The starting design is a 72-residue minibinder that lays its first helix across the target, a GIY-YIG domain-containing protein from Pseudomonadota.

Target: MRNWYIYILKLELNSWYVGTAKGLRSRLRSHGKKSPYSTLNKNGAIKYIESGLTGKRKATHLHAAFRSIGDCFWVTEIENTITVALGQKYGFDKVRGGSIIHPWNHRLSDIKVENLIRRFSCSDIRLKYKLNEINLTQEKPFVFPLTRLRNT

Starting binder: DDELDEMSERLDQLLQRSLKRLILNPGPAQERLHRRAQRFHERFERALERGDARRARRIFRRAVRRLERHVQ

A model of the two together, with the target as the first chain:
Amino acid sequence: MRNWYIYILKLELNSWYVGTAKGLRSRLRSHGKKSPYSTLNKNGAIKYIESGLTGKRKATHLHAAFRSIGDCFWVTEIENTITVALGQKYGFDKVRGGSIIHPWNHRLSDIKVENLIRRFSCSDIRLKYKLNEINLTQEKPFVFPLTRLRNT
Amino acid sequence: DDELDEMSERLDQLLQRSLKRLILNPGPAQERLHRRAQRFHERFERALERGDARRARRIFRRAVRRLERHVQ
Repeated sequence: MRNWYIYILKLELNSWYVGTAKGLRSRLRSHGKKSPYSTLNKNGAIKYIESGLTGKRKATHLHAAFRSIGDCFWVTEIENTITVALGQKYGFDKVRGGSIIHPWNHRLSDIKVENLIRRFSCSDIRLKYKLNEINLTQEKPFVFPLTRLRNT
Repeated sequence: DDELDEMSERLDQLLQRSLKRLILNPGPAQERLHRRAQRFHERFERALERGDARRARRIFRRAVRRLERHVQ
């Protein structure tokens, strides 16, 4: 049982990203980085560099974030439930995150969408999971990562 | 130790990604991948609980080598 953050990013093209992290500030900063999939270090070895998590639709701001205590299964359920809710509201072509992990140019099959909806639909996510929403009016945690990401 | 915390977060991400892939595409290959990620995560956490940082780092490097390209 560990402390987790579940967060929702608003992206370019009226799109959304849902993610989880142990360190929210560190994770938000990674969302704006360019995504070199490989870089040779000085010894000639290929070093894997984590790619931008939102792909080509860059984050514009942090929409919401929550704290939850649980294991990997618990936090993944919350992540997928939020992801499915956003997909049902805005269209599954407008949301990534949770188990919707494919690039933006890839369309999820109707059967996979139906299975995600069947497993993760929820009418009141905050009530079901008793989510502890983070106050986003605090400047320091959210001004640095998202504002700077837009300008770089 | 900031390095060990970053490794712990990275292993948590690999475990989650293996689970997310299993949820989307159920099957024996994804099940094996997820179980392997679970075992690496458990071994890493046990090493941290014992204060064995050298062992924790070794487990992390092996986990990344074995798992990362499969859970992209």

The binder's Asp12 pairs with target Arg2 and Lys22, its Leu15 and Leu19 rest against the target helix bearing Cys72, and its Lys20 pairs with target Glu79. All structures and effects here are a model's predictions, plausible but unverified. Each design makes swaps in the template, the best binder so far.

## Design 1

Q: Binder Glu9 grazes target Lys22, Leu15 contacts target Cys72, and Glu45 pairs with target Arg2. What does E9D+L15V+E45K do to binding?

A: Predicted binding weakens. The binder docks differently, with Asp9 pairing with target Lys112 and Arg119, Val15 meeting target Thr76, and Lys45 pairing with target Glu79. Reversing the charge facing Arg2 may contribute.

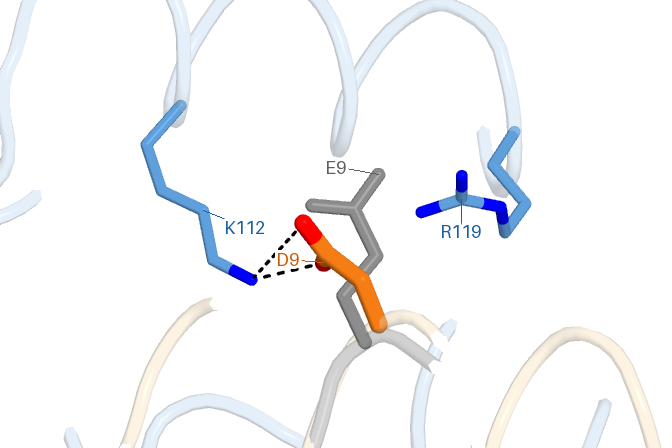
E9D near target Lys112 and Arg119, with the old binder overlaid on the new pose (old side chain gray, new orange, target blue). Each close-up shows one of several predicted models, with close polar atoms joined by dashes; the text follows the consensus of the predictions, so the two can differ.

## Design 2

Q: Binder Asp12 pairs with target Arg2 and Lys22, Leu19 contacts target Cys72, Phe73 and Thr76, and Glu68 has no steady partner. Does D12S+L19F+E68Q improve, impair or maintain binding?

A: It likely maintains binding. Ser12 trades the salt bridges for a hydrogen bond to Lys22, and Phe19 keeps Phe73 and Thr76. Added packing by binder Leu15 and Lys20 may compensate.

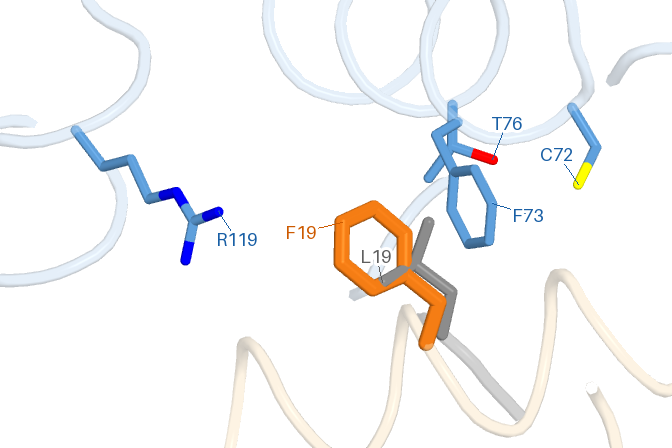
L19F beside target Cys72, Phe73 and Thr76.

## Design 3

Q: Binder Glu9 only brushes target Lys22 and Gly23. What happens to affinity with E9R?

A: Predicted affinity falls sharply. The binder settles differently, with Arg9 against the like-charged target Arg119. Repulsion from target Arg2 and Lys22 may disfavor the original pose.

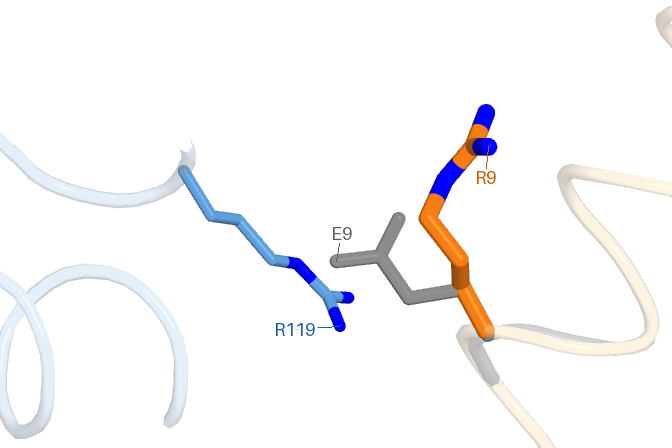
E9R near target Arg119, with the old binder overlaid.

## Design 4

Q: Binder Glu45 pairs with target Arg2, while Glu68 lacks a partner. What does E45R+E68D do to binding?

A: Modelled binding weakens greatly, and no reliable pose emerges. Arginine facing Arg2 is the likelier culprit, though neither swap is tested alone.

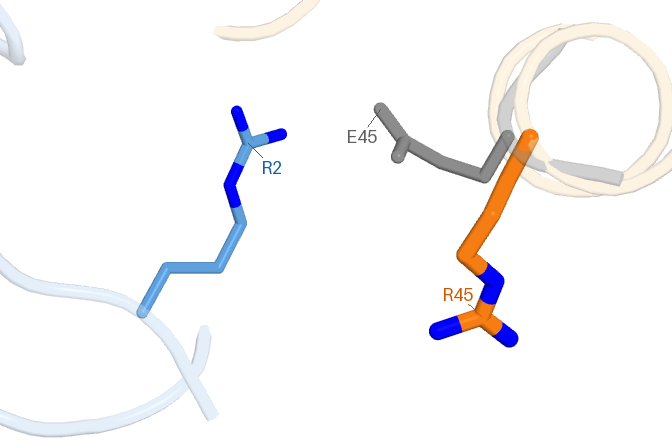
E45R overlaid on the earlier pose, near target Arg2.

## Design 5

Q: Binder Glu68, on the third helix, makes no lasting target contact. Is E68H likely to help, hurt or do neither?

A: It likely maintains binding. His68 finds no steady partner either, suggesting the position lies outside the interface.

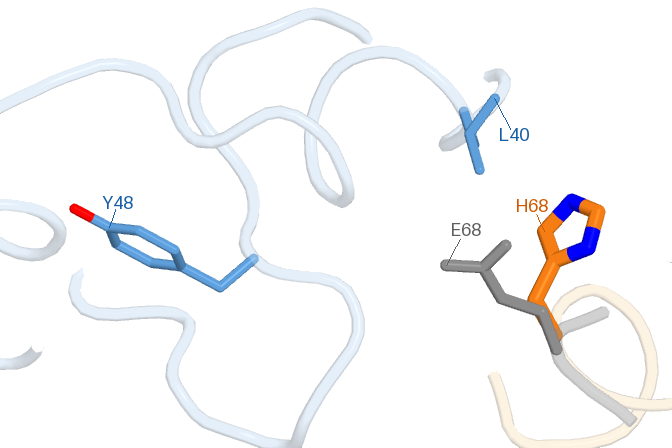
E68H with target Leu40 and Tyr48.

## Design 6

Q: Binder Leu24 leans on target Leu108 and Lys112. What happens to affinity with L24A?

A: Predicted affinity rises, and this becomes the template. The pose shifts: Ala24 nestles against target Ser99 and Ile101, binder Gln13 reaches target Trp4, and binder Gln16 hydrogen-bonds to target Glu79. Less bulk probably lets the helix seat better.

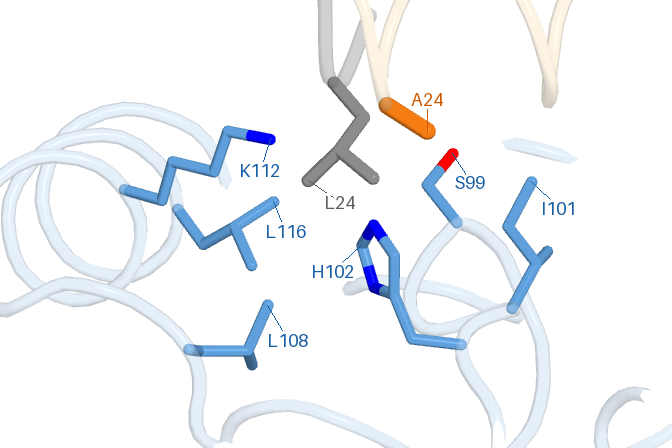
L24A among target Ser99, Ile101, Leu108 and Lys112.

## Design 7

Q: Binder Ile23 sits against target Ser99, Arg119 and Phe120. What does I23S do to binding?

A: Predicted binding weakens drastically, leaving no dependable pose. Small, polar serine presumably cannot replace the hydrophobic packing against Phe120.

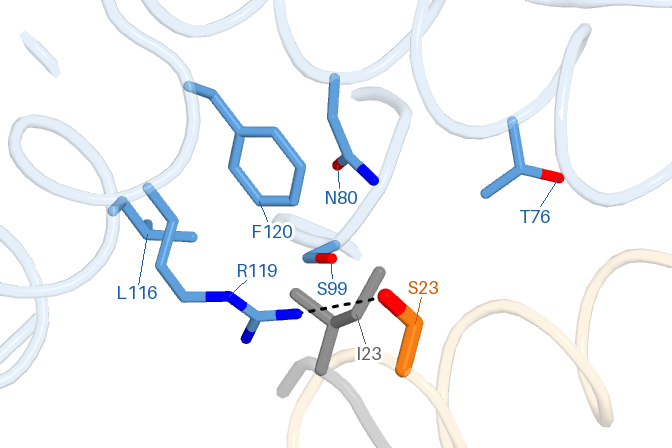
I23S near target Ser99, Arg119 and Phe120.

## Design 8

Q: Binder Asp12 touches target Trp4 and pairs with target Arg2 and Lys22, while Ile23 meets target Phe120. Does D12F+I23L improve, impair or maintain binding?

A: It likely impairs binding severely. The pose shifts, Phe12 lies on Trp4 without salt bridges, and Leu23 loses Phe120. Either the lost charge or the altered shape could be responsible.

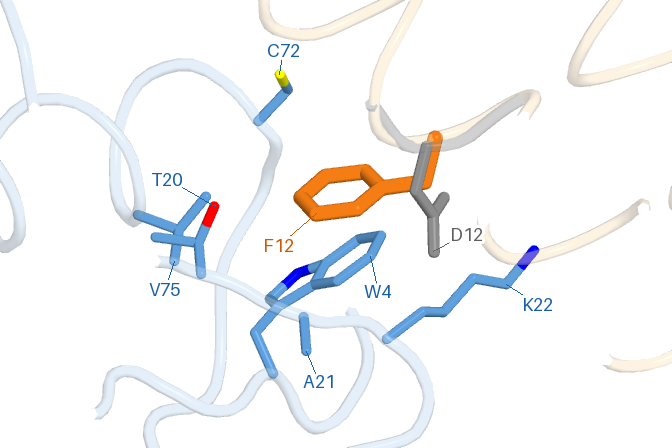
D12F near target Trp4 and Lys22, with the old binder overlaid.

## Design 9

Q: Binder Gln13 touches target Trp4 and Lys22, Leu19 touches target Phe73 and Thr76, and Asn25 hydrogen-bonds to target Lys112. What happens to affinity with Q13E+L19Q+N25E?

A: Predicted affinity holds steady, so the template stays. Glu13 pairs with target Arg27, Gln19 retains leucine's partners, and Glu25 bonds to target His102. The exchanges may roughly cancel.

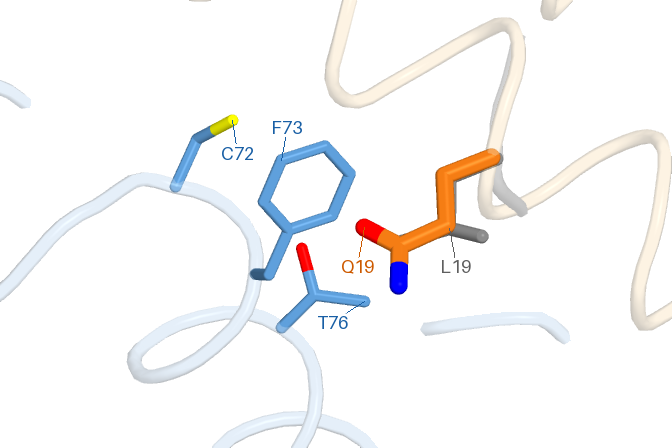
L19Q beside target Phe73 and Thr76, with the old binder overlaid.

## Design 10

Q: Binder Glu9 touches target Lys22, Gln16 hydrogen-bonds to target Thr20 and Glu79, and Glu45 pairs with target Arg2. What does E9M+Q16N+E45L do to binding?

A: Modelled binding is far weaker, with no trustworthy pose. Asparagine may fall short of glutamine's partners, and removing acids near basic target residues could add to the damage.

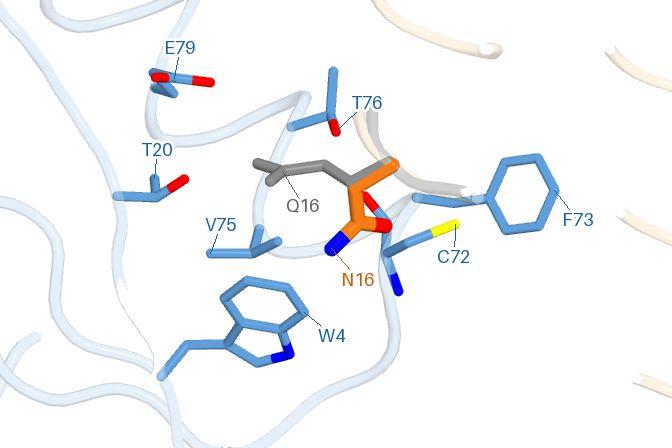
Q16N overlaid on the earlier pose, near target Trp4, Thr20 and Glu79.

## Design 11

Q: Binder Leu15 and Gln16 both touch target Cys72, and Gln16 also bonds to target Thr20 and Glu79. Is L15T+Q16F likely to help, hurt or do neither?

A: It likely impairs binding greatly, and docking becomes uncertain. Phenylalanine cannot supply those hydrogen bonds, and threonine offers less hydrophobic surface, so both may contribute.

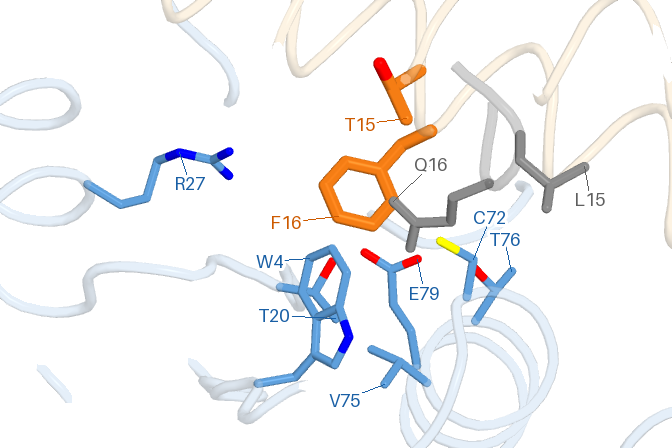
L15T+Q16F near target Trp4, Thr20 and Cys72.

## Design 12

Q: Binder Asp12 pairs with target Arg2 and Lys22, Gln13 touches target Trp4 and Lys22, and Leu19 touches target Phe73 and Thr76. What happens to affinity with D12E+Q13E+L19Q?

A: Predicted affinity rises, and all three swaps enter the template. Glu12 keeps its salt bridges and also hydrogen-bonds to the backbone of target Cys72. Glu13 merely skims Lys22 and Gln19 keeps leucine's partners, so Glu12's longer reach is the plausible explanation.

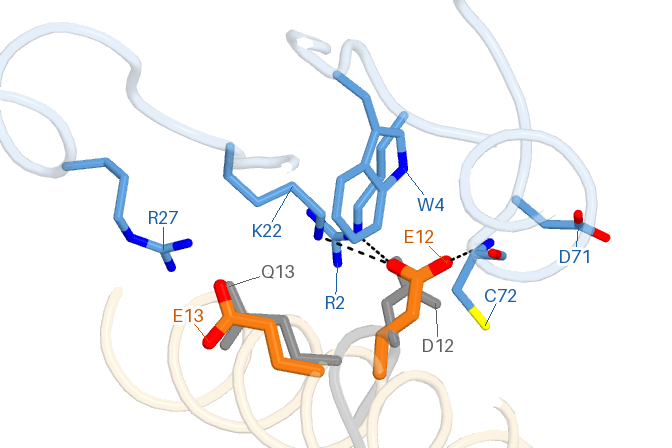
D12E+Q13E near target Arg2, Trp4, Lys22 and Cys72.

## Design 13

Q: Binder Asn25, in a loop, now bonds to target His102 and Lys112, while Val71 has no steady partner. What does N25E+V71L do to binding?

A: Predicted binding strengthens, and both swaps are carried forward. Glu25 hydrogen-bonds to target Tyr48 and His102, and binder Arg17 bonds to target Ser51. Leu71 makes no steady contact, which points toward Glu25, although N25E brought no net gain in Design 9.

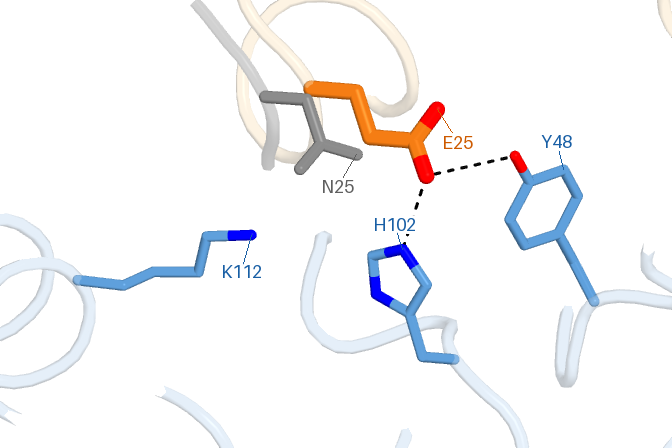
N25E with target Tyr48, His102 and Lys112.

## Design 14

Q: Binder Gln16 rests on target Trp4 and bonds to target Thr20 and Thr76, while Glu25 bonds to target Tyr48 and His102. Does Q16R+E25G improve, impair or maintain binding?

A: It likely impairs binding heavily. Arg16 pairs with target Glu79 but loses Trp4 and Thr76, Gly25 gives up the loop's hydrogen bonds, and binder Glu12 loses its bond to target Cys72. These losses apparently outweigh the new salt bridge.

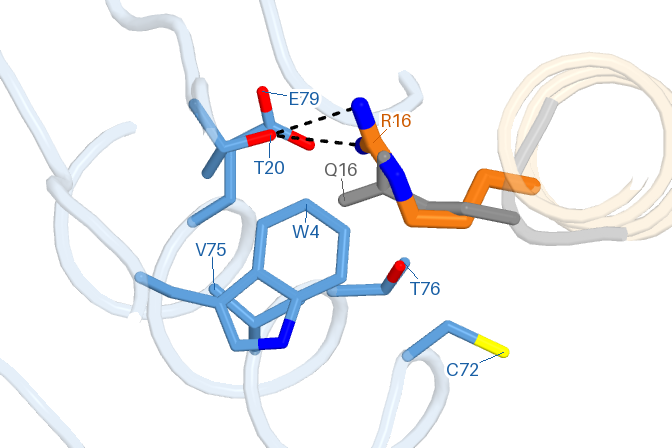
Q16R among target Trp4, Thr20, Thr76 and Glu79.

## Design 15

Q: Binder Glu12 reaches target Arg2, Trp4, Lys22 and Cys72. What happens to affinity with E12D?

A: Predicted affinity falls. Asp12 keeps the salt bridges and Trp4 but loses Cys72. With charge unchanged, this lone swap suggests that length matters.

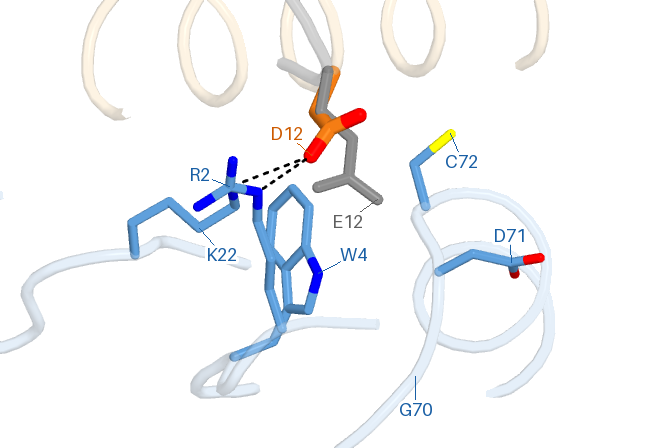
E12D near target Arg2, Lys22 and Cys72.

## Design 16

Q: Binder Glu12 pairs with target Arg2 and Lys22, Lys20 pairs with target Glu79, and Glu25 bonds to target Tyr48 and His102. What does E12G+K20I+E25D do to binding?

A: Modelled binding weakens sharply, and no credible pose remains. Salt bridges are removed at separate sites, and glycine may loosen the helix, but the blame cannot be divided.

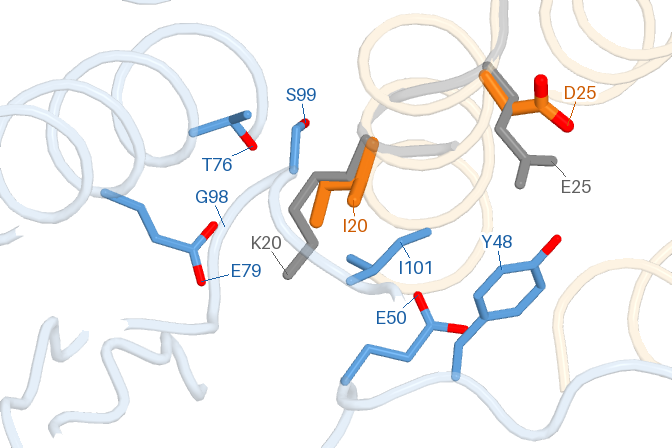
K20I+E25D overlaid on the earlier pose, near target Tyr48, Glu79 and Ser99.

## Design 17

Q: Binder Arg21 touches target Tyr48 and pairs with target Glu50, while Ala24 fits against target Ser99 and Ile101. Is R21N+A24G likely to help, hurt or do neither?

A: It likely impairs binding greatly. Asn21 contacts only Ile101, and Gly24 scarcely reaches target Lys112. Losing both the salt bridge and alanine's methyl group probably unsettles this end of the helix.

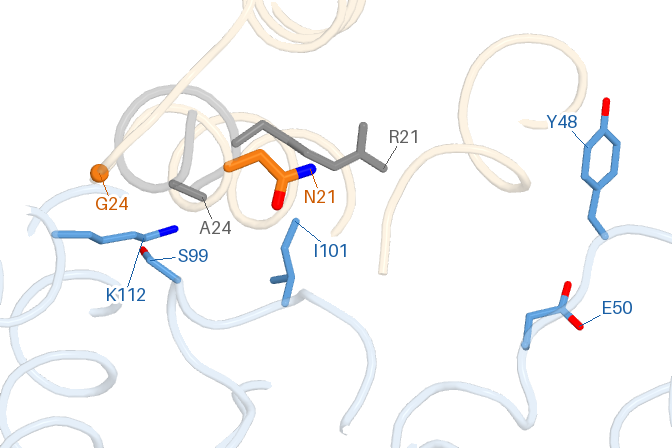
R21N+A24G near target Tyr48, Glu50, Ser99 and Ile101.

## Design 18

Q: Binder Ser8 hydrogen-bonds to target Arg2, and Glu25 to target Tyr48 and His102. What happens to affinity with S8Y+E25L?

A: Predicted affinity falls. Tyr8 merely leans on Arg2, and Leu25 has no steady partner. New contacts elsewhere seem unable to offset the lost hydrogen bonds.

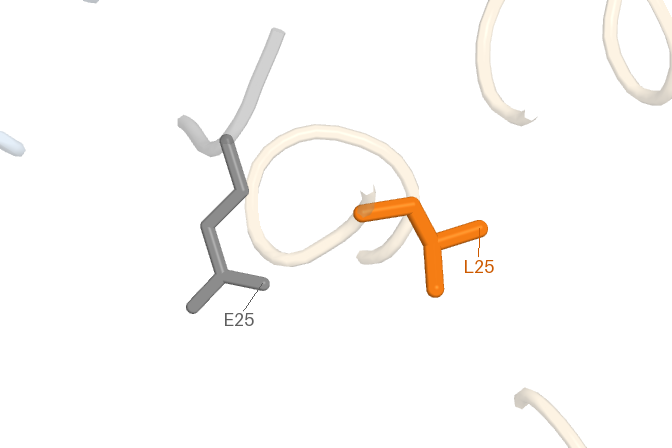
E25L with the old binder overlaid and no target residue close enough to draw.

## What the target wants

The best binder is Design 13, carrying D12E+Q13E+L19Q+L24A+N25E+V71L. It has a confidently modelled interface and is predicted to bind far better than the start.

Final binder: DDELDEMSERLEELLQRSQKRLIAEPGPAQERLHRRAQRFHERFERALERGDARRARRIFRRAVRRLERHLQ

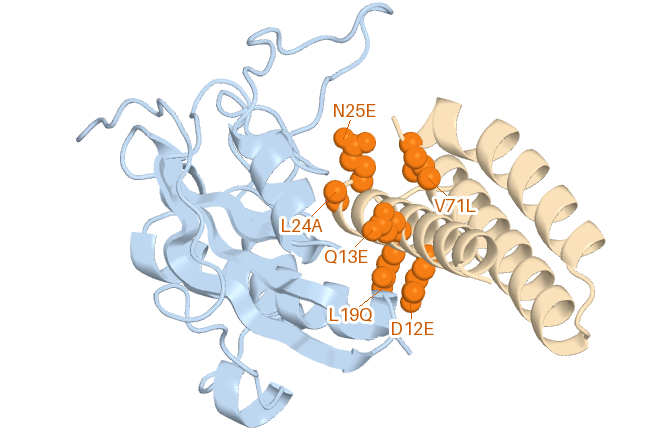
The final complex, with the target pale blue, the binder pale orange and changed side chains as orange spheres.

The predictions favor an interface carried by the binder's first helix and the following loop. Acidic side chains suit the region around target Arg2 and Lys22, especially Glu12, which is long enough to reach target Cys72. Binder position 23 favors isoleucine against target Phe120, and position 24 favors alanine over leucine. Position 19 appears tolerant, accepting leucine, phenylalanine or glutamine.

With less certainty, since they change only alongside other swaps, the predictions favor binder Gln16 for hydrogen bonds to target Thr20 and Thr76, Lys20 and Arg21 opposite target Glu79 and Glu50, and Glu25 beside target Tyr48 and His102.

They disfavor arginine at binder position 9, serine at 23 and, more tentatively, positive charge at 45 or glycine at interface positions.